Mutating a nanobody against an HPt domain-containing protein

The target is an HPt domain-containing protein from Pseudomonadota.

Target sequence: MYCVEELEQQPLIDSDQWGRLQSELGLEMLREFSLEFFEETREIWMVPNFNPFSFEEKAFKSMAHRSAGAAGTIGFKKLRYAFLCLEHTTVSDHTARALELMNTTFNETQQWVETTTQS

Starting nanobody, numbered sequentially along the chain: EVQLVESGGGVVQPGGSLRLSCAASGFTISDLRMYWYRQAAGIERELIASISTKGRTNYVDSVKGRFTISRDNSENTMYLQMNSLRAEDTGLYYCAAGPGLGGVFSIENIDYWGQGTLVTVSS

Predicted structure:
């Protein structure tokens, strides 16, 4: 898997971006926006019977691109990279692995946010 | 012409209510997250409420339970119902619009700004 080594090297969080957002919004609102991001992203990518191969290639890449942009905006650096891997995969075996890595990274990111922002 | 126009500001007594409107023209708000910012004298603009493309709302603690943000995509308009107003709510209220999914929350990355409507709560 071409992206696996680079994904594993990515920090989970862009600490500069997260810190800037925390300063601008406060931790409670940043938590609320983060949880909203996870809910919306789950509705796109984690529906029952999700099949990546039922999409036109251009539509699938656009979905991944938008999700990568949203993740990056909040400071979810590793998750952004996982969505970029999905956007740039061109073969079916690599797509399945990239989805698995995205799902794992998504769960790690959500757990980090829930642990870090609970008061 | 592309613009957001706020209306509904005015002078009220403490405990009173106002309803602000933000009408968009030249673009469609349906795919945008909408925001209300407030600027009191001598202070930088602060975010007070937002509403996602799907209607999920967020508020800062100082307005929770008193303010309600809403949107009507068919009328291309966002609203802020302000109840139980206090003197510290006095300020210039701006509507803003930006990216929908996990969008950027800093002032620098807002796509559209209104000119503001003044709310004065006289004590």
């Amino acid at each position: 898997m071409y992206c696996v080594e680079e994904l594993e090297q990515q920090p989970l969080i862009d600490s500069d971006q997260w810190g800037r957002l925390q300063s601008e919004l406060g931790l409670e609102m940043l938590r609320e926006f983060s949880l909203e991001f996870f809910e919306e992203t789950r509705e796109i990518w984690m529906v029952p019977n999700f099949n990546p191969f039922s999409f036109e290639e251009k539509a699938f890449k656009s979905m991944a691109h938008r999700s990568a942009g949203a993740a990056g905006t909040i400071g979810f650096k590793k998750l952004r990279y996982a969505f970029l891997c999905l956007e740039h995969t061109t073969v079916s075996d690599h797509t399945a692995r990239a989805l698995e890595l995205m799902n794992t990274t998504f769960n790690e990111t959500q757990q980090w946010v829930e642990t870090t922002t609970q008061s | 012409e592309v613009q957001l126009v706020e209306s509904g500001g005015g002078v009220v007594q403490p405990g009173g209510s106002l309803r602000l409107s933000c009408a968009a023209s030249g673009f469609t708000i349906s795919d945008l997250r909408m925001y209300w910012y407030r600027q009191a004298a001598g202070i930088e603009r602060e975010l007070i409420a937002s509403i996602s493309t799907k209607g999920r709302t967020n508020y800062v603690d100082s307005v929770k339970g008193r303010f309600t943000i809403s949107r009507d995509n068919s009328e291309n308009t966002m609203y802020l119902q302000m109840n139980s107003l206090r003197a510290e709510d006095t300020g210039l209220y701006y509507c803003a619009a930006g990216p929908g999914l996990g969008g950027v929350f800093s002032i620098e990355n807002i796509d559209y700004w209104g000119q503001g409507t003044l709310v004065t709560v006289s004590s």

All structures and binding effects described here are computed predictions, not experimental measurements.

The first trial makes the binder mutations Y59R in CDR2 and S106T in CDR3. The starting nanobody cannot be placed reliably on the target, so the old residues' contacts are unknown. The pair is predicted to be harmless but brings no gain, and the parent sequence, meaning the best design so far, stays unchanged. The variant's placement is also uncertain.

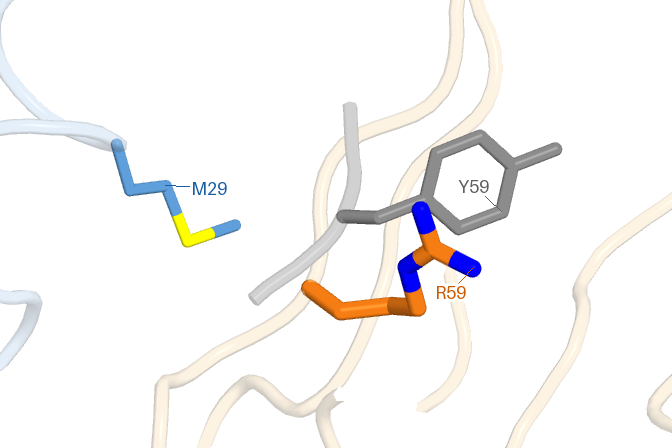
Y59R beside target Met29, with the old side chain gray, the new one orange and target residues blue. Each close-up shows one of several predicted models, with close polar atoms joined by dashes; some don't hold up in repeat predictions, and the text doesn't count them.

The second trial combines N58L in CDR2 with V104N in CDR3, again without known contacts. The variant underperforms in silico and is dropped. With no dependable model of either complex, the loss is unexplained.

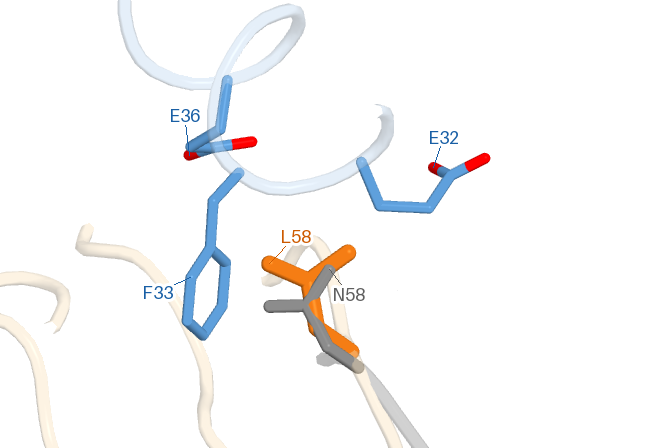
N58L with target Glu32, Phe33 and Glu36.

The third trial, R56K, exchanges one positive CDR2 side chain for another. The calculation is indifferent, and Arg56 stays. There is still no reliable interface to interpret.

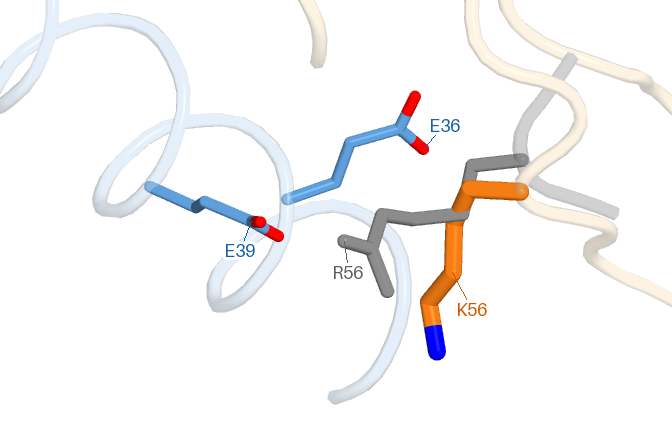
R56K with target Glu36 and Glu39.

The fourth trial changes adjacent CDR3 residues, whose partners are likewise unknown, through L101V and G102A. The pair is predicted to boost binding and enters the parent sequence. A well-defined complex now appears: binder Val101 lies against target Phe33, Glu36, Phe37 and Glu40, with a backbone hydrogen bond to Glu40, while binder Ala102 rests on target Ala70. Both replacements restrict backbone motion and may steady the loop against the target's helices, though this trial cannot separate their effects.

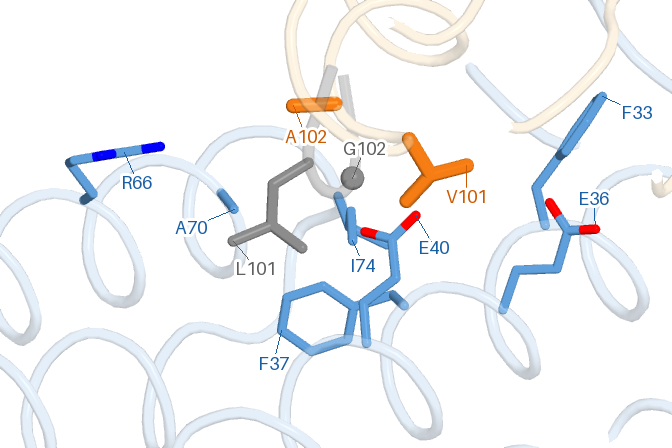
L101V and G102A with target Phe33, Glu36, Phe37, Glu40, Arg66, Ala70 and Ile74.

The fifth trial, V101K with F105M, replaces that valine and a phenylalanine nestled among target Leu21, Leu25, Phe33, Thr73 and Ile74. It is predicted to be very harmful and is discarded. The complex loses its definition. Lysine may be costly to bury beside aromatic rings, even with glutamates nearby, and methionine may fill the hydrophobic patch less well than a ring.

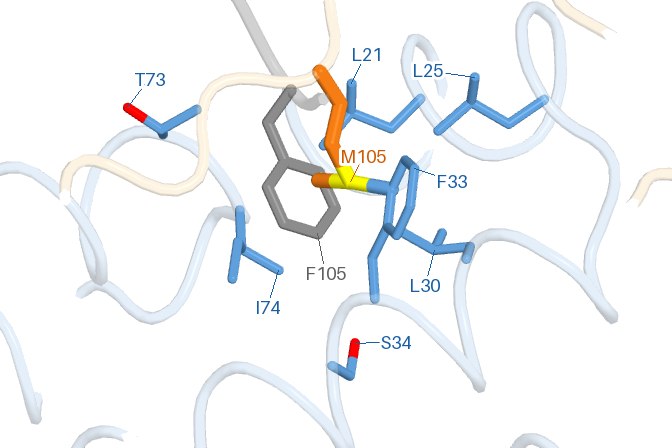
F105M with target Leu21, Leu25, Leu30, Phe33, Ser34, Thr73 and Ile74.

The sixth trial, Y59N, removes a ring that only grazes target Met29. The mutation is predicted to be harmless, but is not adopted. The asparagine makes no persistent contact, suggesting that this position contributes little.

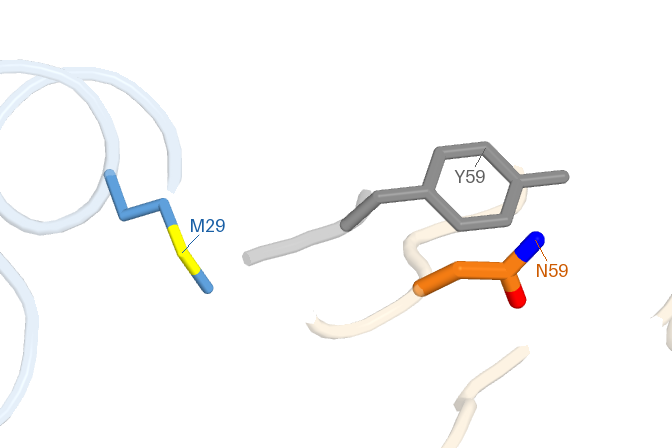
Y59N with target Met29.

The seventh trial, V101L, restores leucine where valine meets target Phe33, Glu36, Phe37 and Glu40. The variant performs about as well in silico, and Val101 stays. Leucine keeps the other partners but loses Glu40. Because this variant differs from the start only by G102A, the alanine probably accounts for most of the earlier gain.

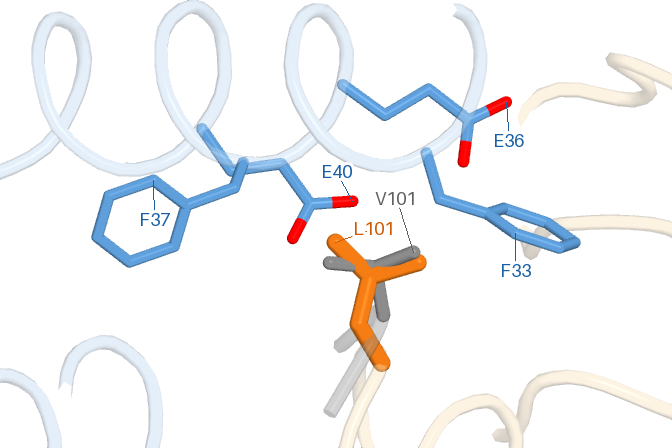
V101L with target Phe33, Glu36, Phe37 and Glu40.

The eighth trial, N109Y, replaces a CDR3 asparagine that hydrogen-bonds to target Thr73. It is favored by the calculation and carried forward. The tyrosine lies against target Gly69 and Thr73 and hydrogen-bonds to the Gly69 backbone, while binder Ser106 gains contact with Thr73. Glycine leaves an open spot on a helix, which a broad ring is probably well suited to cover.

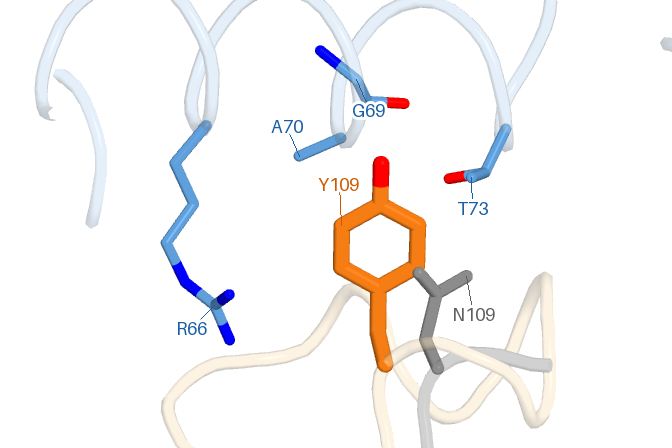
N109Y with target Arg66, Gly69, Ala70 and Thr73.

The ninth trial pairs R56Y with A102K. Binder Arg56 forms salt bridges with target Glu36 and Glu39, and binder Ala102 touches target Ala70. The pair is predicted to diminish binding sharply and is rejected. No reliable complex remains. Tyrosine cannot make those salt bridges, and lysine may not fit where a methyl group sat, so either could be responsible.

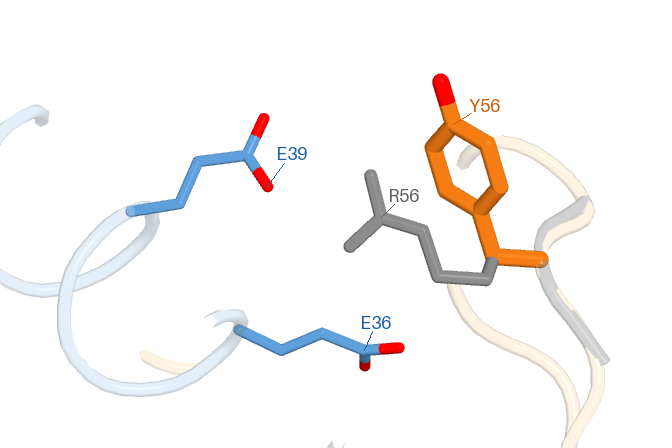
R56Y, superimposed on the parent's pose, with target Glu36 and Glu39.

The tenth trial makes R33K in CDR1 and P99S in CDR3. The arginine forms a salt bridge with target Glu36, and the proline just brushes target Arg66. The variant outperforms in silico and becomes the parent sequence. Lysine keeps the bridge and also packs against Glu36, while the serine contact stays marginal. Elsewhere, binder Phe105 reaches target Leu30, but binder Arg56 lets go of target Glu36 and binder Asn58 loses a hydrogen bond to target Glu32. The interface may have resettled, but these mixed changes do not clearly explain the gain.

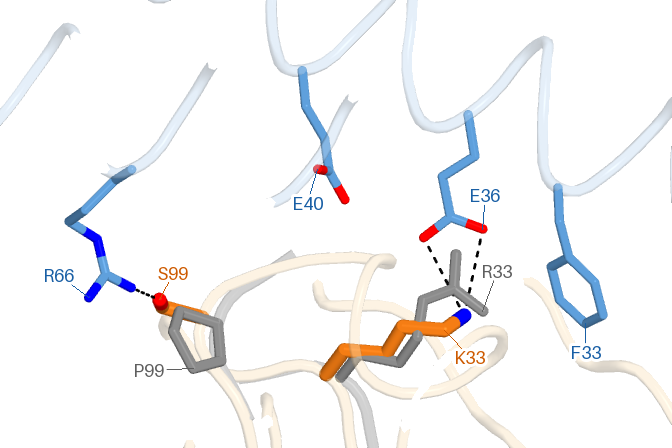
R33K and P99S with target Phe33, Glu36, Glu40 and Arg66.

The eleventh trial, G100T, adds a side chain where CDR3 scarcely reaches target Glu40. It is predicted to be helpful and is kept. The threonine hydrogen-bonds to Glu40, binder Lys33 gains a salt bridge to the same glutamate, and binder Ser50 meets target Phe33. A new polar partner and a less flexible loop are both plausible reasons.

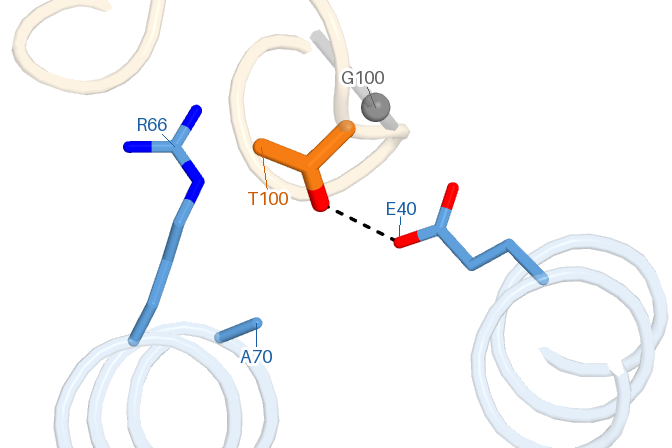
G100T with target Glu40, Arg66 and Ala70.

The twelfth trial combines A102G and Y109D. At this stage the alanine touches target Ala70 and Thr73, and the tyrosine covers target Gly69 and Thr73. The pair is strongly disfavored by the calculation and is dropped. The binder can no longer be positioned with confidence, probably because both mutations strip packing from the same helix, and aspartate brings charge to a surface of small, uncharged residues.

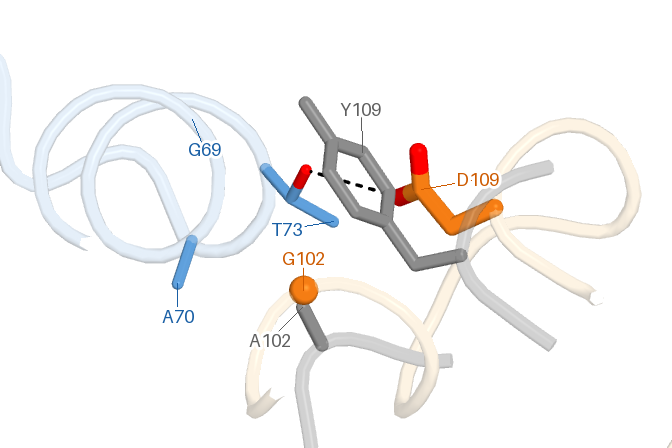
Y109D and A102G with target Gly69, Ala70 and Thr73.

The thirteenth trial, N58D with V104A, alters residues that both lean on target Phe33. It is predicted to be harmless, and the parent sequence stands. Both replacements keep that contact. Binder Arg56 switches its salt bridge from target Glu39 to Glu32, and binder Lys33 loses its bridge to target Glu40. The preserved packing may explain why so little changes overall.

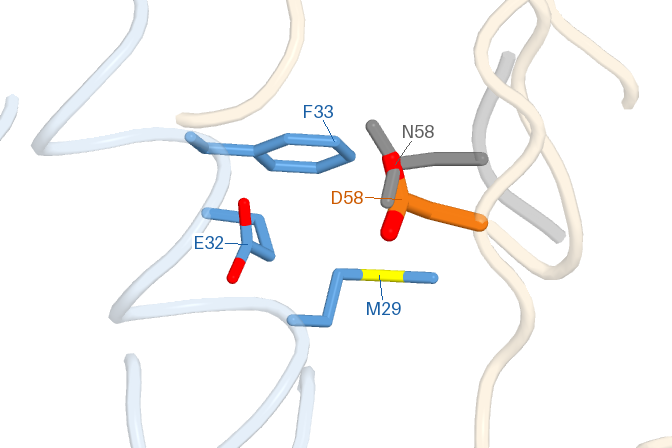
N58D with target Met29, Glu32 and Phe33.

The fourteenth trial makes I29F in CDR1 and S106N in CDR3. The isoleucine has no lasting target contact, while the serine touches target Thr73. The pair is predicted to boost binding and is retained. Phenylalanine also stays off the target, and asparagine still meets Thr73, so the contacts leave the gain unexplained.

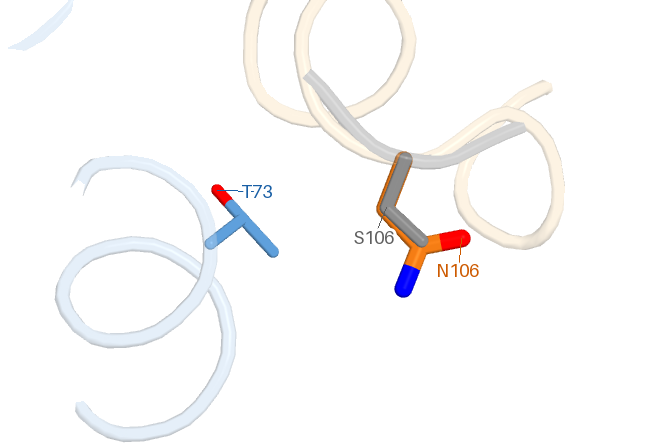
S106N with target Thr73.

The fifteenth trial introduces G98S and Y109W in CDR3. The glycine has no regular partner on the target, and the tyrosine lies over target Gly69 and Thr73. The variant outperforms the parent sequence in silico and replaces it. Serine adds no steady contact, whereas tryptophan spans target Arg66, Gly69, Ala70 and Thr73. The larger ring's wider coverage is a likely reason, although an effect of serine on loop shape cannot be excluded.

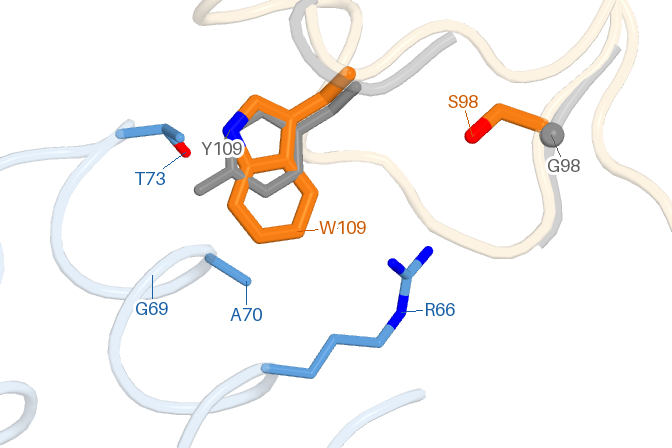
Y109W and G98S with target Arg66, Gly69, Ala70 and Thr73.

This last variant is the best design overall and far outperforms the start in silico, with a confidently modelled interface. It carries I29F, R33K, G98S, P99S, G100T, L101V, G102A, S106N and N109W.

Final nanobody: EVQLVESGGGVVQPGGSLRLSCAASGFTFSDLKMYWYRQAAGIERELIASISTKGRTNYVDSVKGRFTISRDNSENTMYLQMNSLRAEDTGLYYCAASSTVAGVFNIEWIDYWGQGTLVTVSS

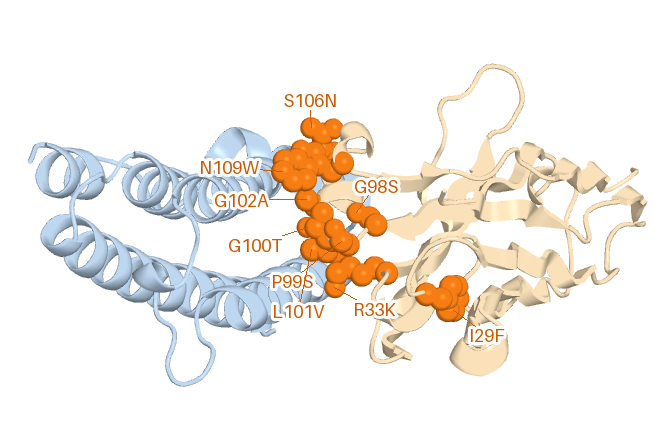
The whole final complex, with the target pale blue, the binder pale orange and side chains that differ from the start as orange spheres.

Against this target, the predictions favor a CDR3 that lays nonpolar side chains across the helices. Binder position 101 takes valine or leucine against target Phe33 and Phe37, and position 102 suits alanine against target Ala70 and Thr73. Binder Phe105 occupies the patch around target Leu21, Leu25, Leu30, Phe33 and Ile74, while a large aromatic ring at binder position 109 covers target Gly69 and its neighbors.

Around this core, the predictions favor polar partners for the target's glutamates: threonine at binder position 100 for Glu40, and lysine at binder position 33 for Glu36 and Glu40. In the final model, binder Lys54 and Lys64 also pair with target Glu39 and Glu28, respectively, though neither was varied. The changes to avoid are those that put charge at binder positions 101, 102 or 109, or take away the methyl group at 102 or the rings at 105 and 109, bearing in mind that each large predicted loss came from two mutations made together.